Side-chain swaps in a minibinder against a bacterial nucleotidyl transferase domain

The site posed a problem of mixed chemistry: a helical binder had to cover exposed hydrophobic side chains while accommodating the charged and polar groups around them. The target was a bacterial polymerase nucleotidyl transferase domain-containing protein, and the binder was 80 residues long. Every structure, and every verdict on whether binding rose, fell or held, came from computation rather than measurement.

Target sequence: MRLEDVRRILAENKAELKAQGVKSLAVFGSVARGDSGPGSDVDLIGEFERPFGLFRFVEVKQYLGRILGCPVDLVTEDSLHPALRDTILSEAVRAASGLAFPHRRYPGGN

Starting binder: MSEEEELEELLEEIEEEMEELIEETAEELFRRFPRERSRRMTELFREAKEVMMKSVRRSGSLSAYYQFKYELREFFEKLQ

This is the structural model for those sequences.
Amino acid sequence: MRLEDVRRILAENKAELKAQGVKSLAVFGSVARGDSGPGSDVDLIGEFERPFGLFRFVEVKQYLGRILGCPVDLVTEDSLHPALRDTILSEAVRAASGLAFPHRRYPGGN
Amino acid sequence: MSEEEELEELLEEIEEEMEELIEETAEELFRRFPRERSRRMTELFREAKEVMMKSVRRSGSLSAYYQFKYELREFFEKLQ
């Protein structure tokens, strides 16, 4: 799955994603780096309306897997170990149109 | 025992505990709801368990475990 394909599919489904409480999605990992192979997972970091329950999160993850046609690894910034956040966020690439893209400027990271 | 071995043992205990709760909840679902709805809900619970397990391993925090346990118990109580 290429980054451009992920962006196109997410743009085509943005109204439903917003209705499910998704505020933003960004791609990281192999798809963002351009080195994904056949059968690679799509790694997504998301921002959601609060409060956001775990079962609703799983339903969004399942929905994303259906529309992308491949396995999805969905995370939030808070679900990442603090030591890894800056690395993942620095490689993350905006994927959902019309949503705010995470904007980082960190004078020390906390 | 290494820290990795301690985490894996904890994750095994958590998974066993949560599988028991899922099974209890599934039994109640099948008594109260149509088979297909009950099956879909049970599958959702099992996937949520896997998401929780992955989050604990990835973050080193039990936050996802406590959230999953709370939400599943709340659901089960509503079935009573």

The binder faced the target with its second and third helices. Each mutant was made from the running best, initially the starting design, and compared with it. Swap positions always refer to the binder.

Mutant 1. The swaps were L to M at position 44, E to S at 71 and L to I at 72. Binder L44 had rested on target V58, and L72 on target F55. E71 had covered target G53, L54 and F55 and hydrogen-bonded to the L54 backbone. Predicted affinity was far lower. No reliable pose emerged, though serine was plausibly too short to replace the glutamate.

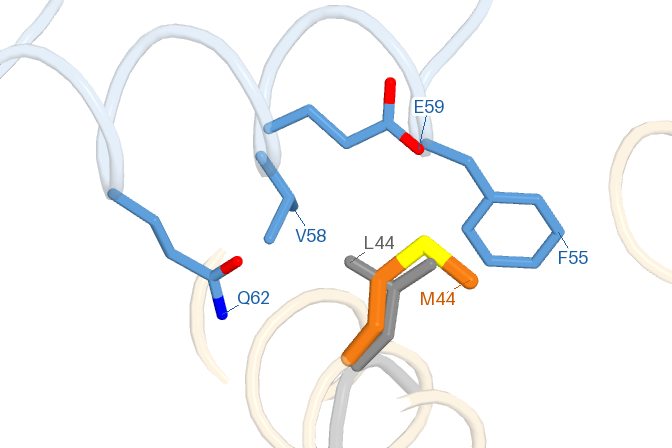
L to M at position 44 near target F55, V58, E59 and Q62, with the old side chain gray, the new one orange and target residues blue. The close-ups each come from a single predicted structure, whose polar contacts are dashed; a bond that most other predictions lack is treated as absent in the text.

Mutant 2. E became N at position 47, and K became G at 54. Binder E47 had lain against target V58, salt-bridged to K61 and hydrogen-bonded to Q62, while binder K54 had grazed target D73. The pair was computed to be unfavorable. The asparagine only brushed target V58 and Q62, and the glycine made no stable contact. Losing the salt bridge probably mattered, although glycine may also have loosened the helix.

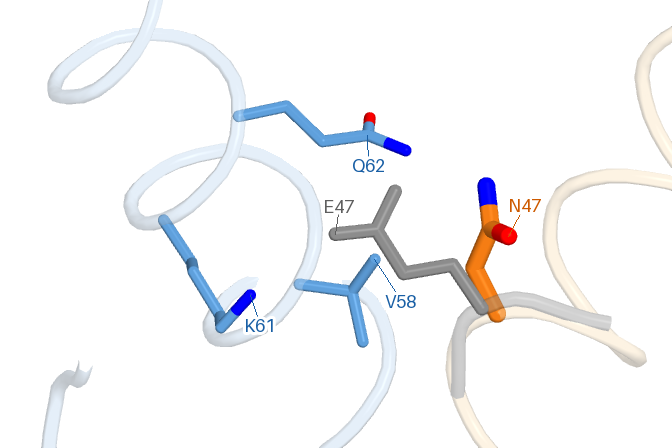
E to N at position 47, with target V58, K61 and Q62.

Mutant 3. This combined K to R at position 54, which had skimmed target D73, with L to Y at 72, which had sat on target F55. Predicted affinity was much lower. The tyrosine still met F55, but the arginine found no lasting partner. Binder V51 shifted from target V58 and K61 toward L54, and binder R58 lost its salt bridge to target D73, suggesting that the larger residues displaced the binder.

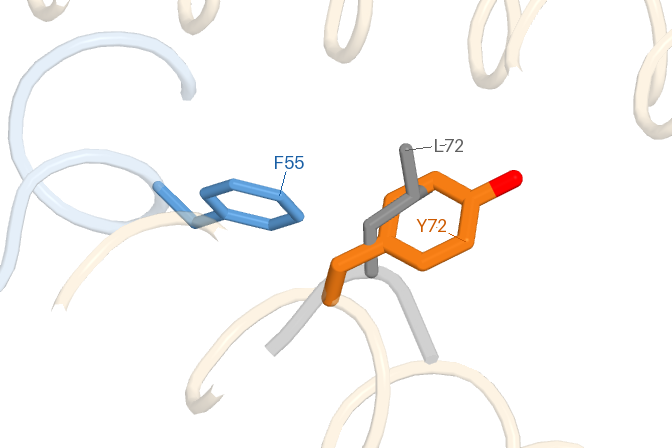
L to Y at position 72 beside target F55, with the old binder overlaid on the new pose.

Mutant 4. R went to G at position 58, F to Y at 68 and E to D at 71. The arginine had paired with target D73, the phenylalanine with target L54 and F55, and the glutamate with target G53 through F55. The set was computed to be strongly unfavorable. The tyrosine kept both partners, and the aspartate kept the backbone hydrogen bond but covered only F55. With the salt bridge also gone, the losses probably added up.

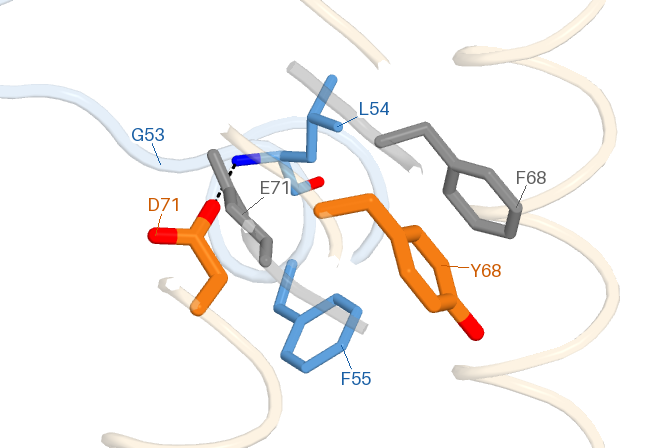
E to D at position 71 and F to Y at 68, with target G53, L54 and F55.

Mutant 5. The swaps were F to L at position 68, previously against target L54 and F55, and L to R at 72, previously against F55. Predicted affinity was lower. The new leucine retained both contacts, whereas the arginine scarcely reached F55. A charged group replacing hydrophobic cover was the likelier cause.

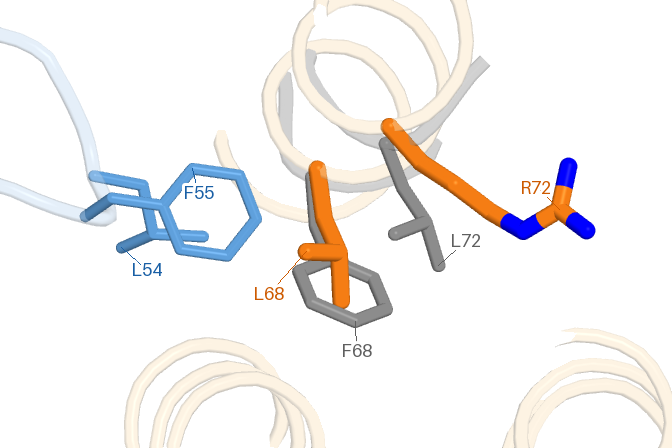
F to L at position 68 and L to R at 72, with target L54 and F55.

Mutant 6. A became S at position 48, S became K at 61, and F became L at 68. Binder A48 and F68 had both contacted target L54 and F55, while the loop serine had no regular partner. Predicted affinity was higher, and all three swaps entered the running best. Positions 48 and 68 kept their partners, and binder L44 gained target F55. The new lysine lay near target R85, a like charge, so the contacts did not readily explain the gain. Leucine at 68 did now look tolerable, strengthening the suspicion against arginine in mutant 5.

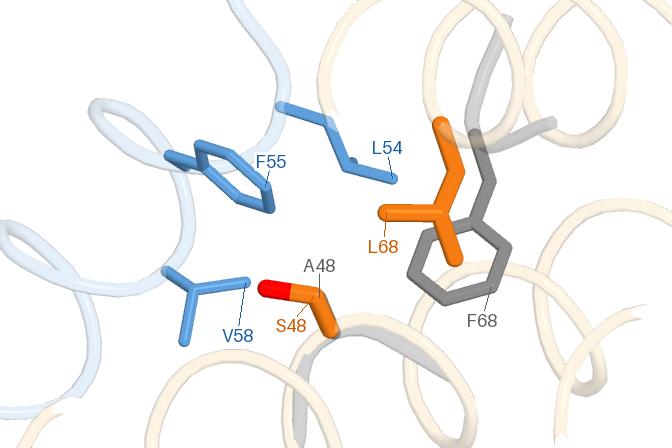
A to S at position 48 and F to L at 68, with target L54, F55 and V58.

Mutant 7. V to I at position 51 came with K to T at 61. The valine had nestled against target F57, V58 and K61, and the binder's lysine had been near target R85. The computed effect was very unfavorable. Isoleucine kept the same partners and threonine removed the like-charge pairing, leaving no obvious explanation in the contacts. The extra carbon at 51 may have crowded a tight fit.

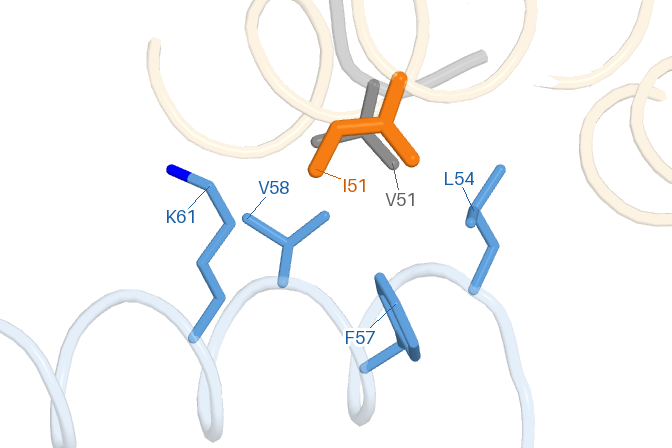
V to I at position 51, with target L54, F57, V58 and K61.

Mutant 8. The swaps were V to F at position 51, K to Y at 54 and L to V at 68. The valine had met target F57, V58 and K61, the lysine had by now formed a salt bridge with target D73, and the leucine had covered target L54 and F55. Predicted affinity was far lower, with no dependable pose. Crowding at 51, the missing charge and a shorter residue at 68 were all candidate causes.

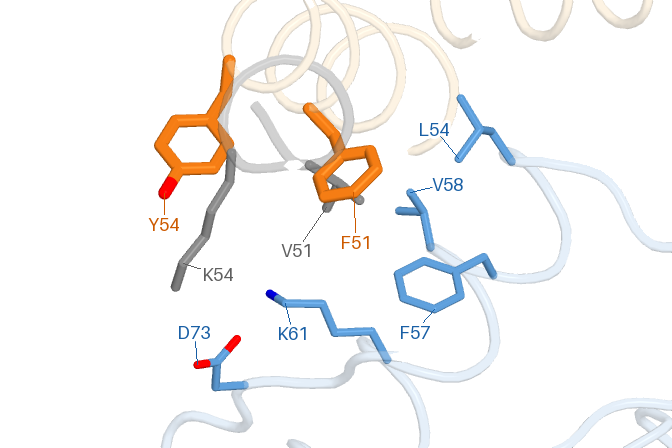
V to F at position 51 and K to Y at 54, with target F57, V58, K61 and D73.

Mutant 9. M went to A at position 52, V to I at 56 and Q to I at 67. Binder M52 had grazed target L54, Q67 had grazed target G53 and L54, and V56 had no persistent contact. These swaps were computed to be unfavorable. Positions 52 and 67 still brushed L54, and binder R58 gained target V75. So little changed at the interface that the cause may have lain in the binder's own packing.

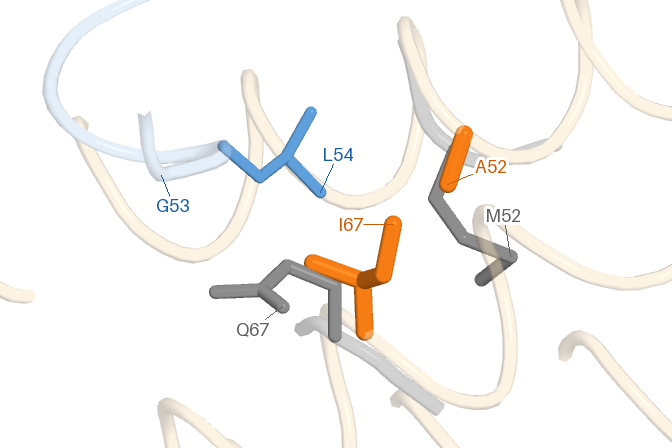
Q to I at position 67 and M to A at 52, with target G53 and L54.

Mutant 10. L became F at position 44, and S became M at 55. The leucine had lain across target F55, V58 and E59, while the serine had just reached target S79. The pair was computed to be favorable and joined the swaps from mutant 6 in the running best. The phenylalanine kept those partners and added target Q62, and the methionine settled against target L54 and F57. Both probably buried more hydrophobic surface, though their shares could not be separated.

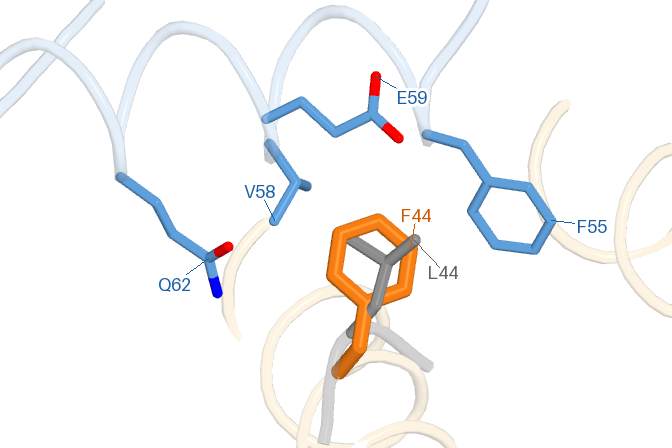
L to F at position 44, with target F55, V58, E59 and Q62.

Mutant 11. This combined F to H at position 45, L to Q at 68 and L to H at 72. All three old residues had pressed on target F55, and L68 also on target L54. Predicted affinity came out far lower, and the pose was uncertain. Polar groups were presumably poor replacements around the target's aromatic ring.

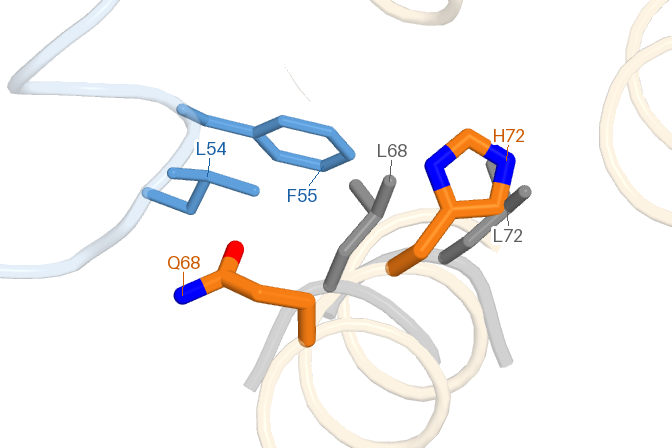
L to Q at position 68 and L to H at 72, overlaid on the earlier pose with target L54 and F55.

Mutant 12. K went to L at position 54, R to Y at 58 and E to F at 71. Both basic residues had salt-bridged to target D73, and the arginine's backbone had bonded to that of target H81. The glutamate had hydrogen-bonded to the backbone of target L54 and F55. The set was computed to be highly unfavorable and gave no trustworthy pose. Uncharged, bulky side chains probably could not replace the salt bridges or the glutamate's bonds.

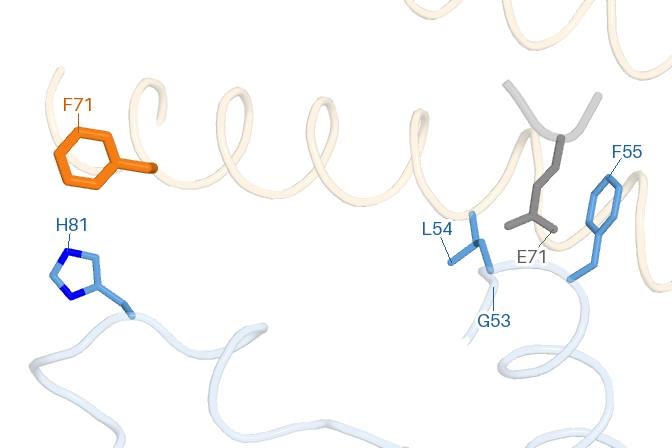
E to F at position 71, overlaid on the earlier pose with target G53, L54, F55 and H81.

Mutant 13. The swaps were F to V at position 45, which had contacted target F55, and Q to F at 67, which had skimmed target G53 and L54. Predicted affinity was much lower, and the binder could not be placed reliably. Valine may have left F55 partly uncovered, or the new ring may have obstructed docking.

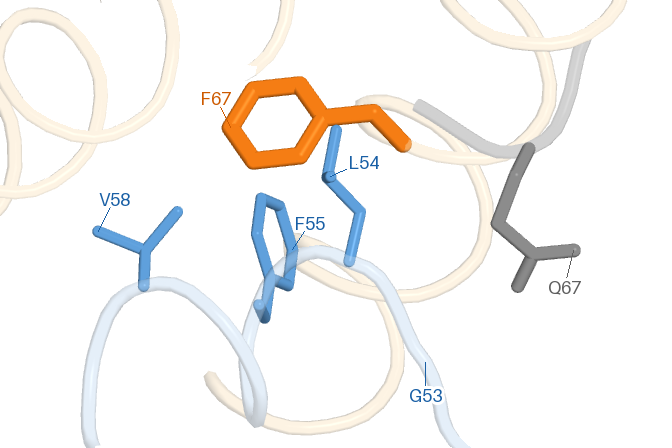
Q to F at position 67, overlaid on the earlier pose with target G53, L54, F55 and V58.

Mutant 14. V to W at position 51 accompanied Q to F at 67. The valine had fitted against target F57, V58 and K61, with the glutamine at the fringe of target G53 and L54. The result was computed to be strongly unfavorable, without a credible pose. Every enlargement at 51 had fared badly, consistent with limited room, but phenylalanine at 67 was also suspect.

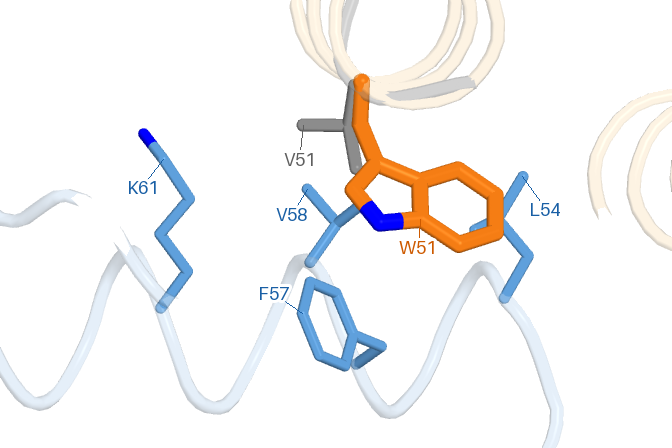
V to W at position 51, overlaid on the earlier pose with target L54, F57, V58 and K61.

Mutant 15. F became M at position 44, and M became V at 55. The ring had spanned target F55, V58, E59 and Q62, and the methionine had reached target L54 and F57. Predicted affinity was far lower. Position 44 retained only F55, the valine met target S79 instead, and binder K54 lost its salt bridge to target D73. This supported the reading that mutant 10 had gained through broader packing.

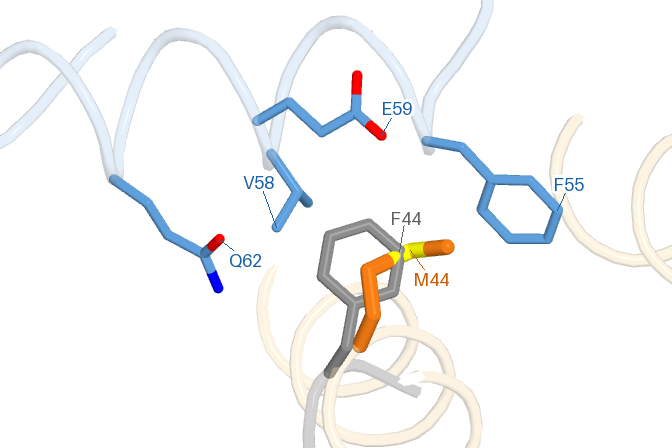
F to M at position 44, with target F55, V58, E59 and Q62.

Mutant 16. F went to E at position 44, Q to R at 67 and L to I at 72. The old residues had respectively covered target F55, V58, E59 and Q62, grazed G53 and L54, and rested on F55. Computation rated the set very unfavorable. The glutamate held no contact, perhaps repelled by target E59. The arginine merely brushed target F52 and G53, and the isoleucine F55. Binder E47 also lost its packing and salt bridge, suggesting that this end of the interface had loosened.

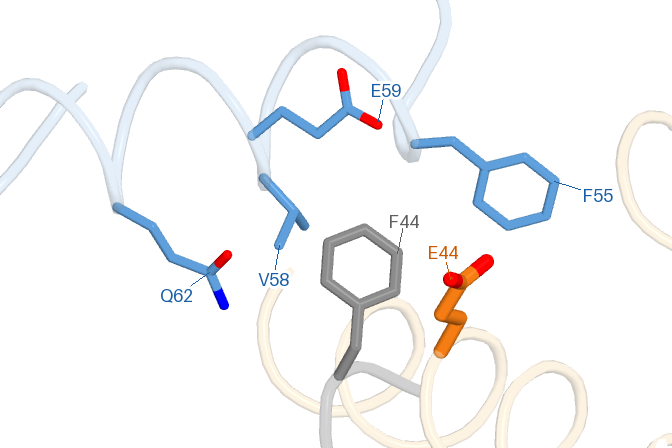
F to E at position 44, with target F55, V58, E59 and Q62.

Mutant 17. The swaps were E to F at position 47, A to I at 64 and L to A at 68. The glutamate had bonded to target K61 and Q62, the alanine had grazed target L54, and the leucine had covered L54 and F55. Predicted affinity was much lower. The ring lay against target V58, K61 and Q62 without the polar bonds, the isoleucine lost contact, and position 68 no longer reached F55. A new hydrogen bond from binder K61 to the target D78 backbone apparently did not compensate.

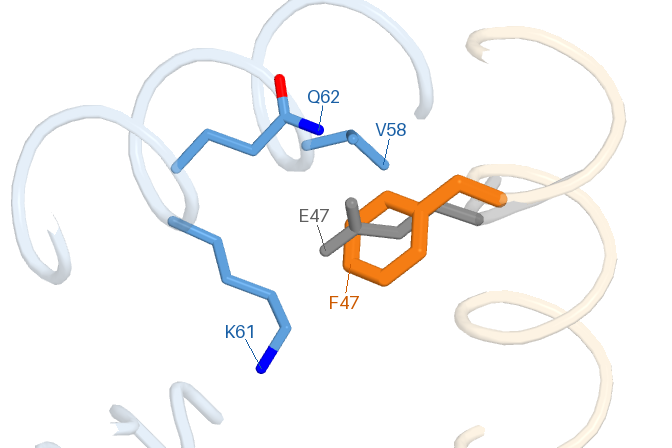
E to F at position 47, with target V58, K61 and Q62.

Mutant 18. R became K at position 58, and E became P at 71. The arginine had bonded to target D73 and H81, and the glutamate to the target L54 and F55 backbone. The pair was computed to be strongly unfavorable. Lysine preserved both of the arginine's interactions, whereas proline kept only packing against F55. The lost hydrogen bonds, perhaps with a distorted helix, were the likelier cause.

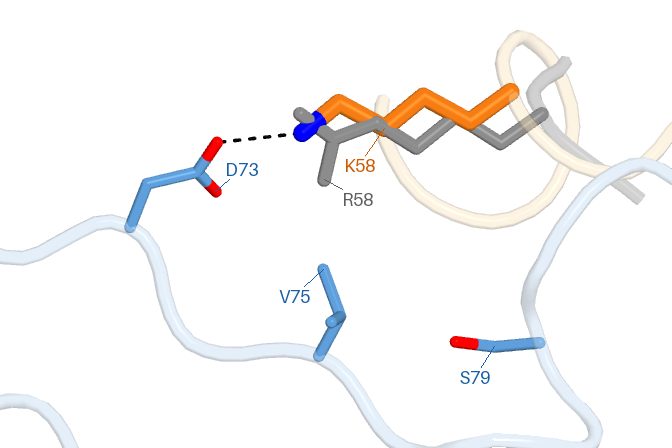
R to K at position 58, with target D73, V75 and S79.

The overall best was mutant 10, with a confidently modelled interface and far higher predicted affinity than the start. It carried F44, S48, M55, K61 and L68.

Final binder: MSEEEELEELLEEIEEEMEELIEETAEELFRRFPRERSRRMTEFFRESKEVMMKMVRRSGKLSAYYQLKYELREFFEKLQ

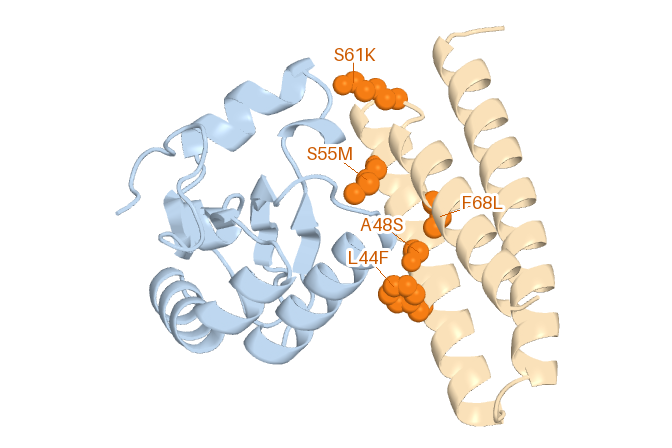
The final complex, with the target pale blue, the binder pale orange and side chains that differ from the start as orange spheres.

Because swaps always came in groups, preferences at single positions remained inferences. The predictions favored hydrophobic cover over target L54, F55, F57 and V58: phenylalanines at binder positions 44 and 45, leucines at 68 and 72, and a long methionine at 55, with compact residues at 48 and 51. Around that core, they favored glutamate at 47 for target K61 and Q62, glutamate at 71 for the target L54 and F55 backbone, and positive charges at 54 and 58 for target D73. They argued against enlarging binder V51, shortening or replacing either glutamate, putting polar or charged groups at 44, 45, 68 or 72, and trading salt bridges for hydrophobic bulk.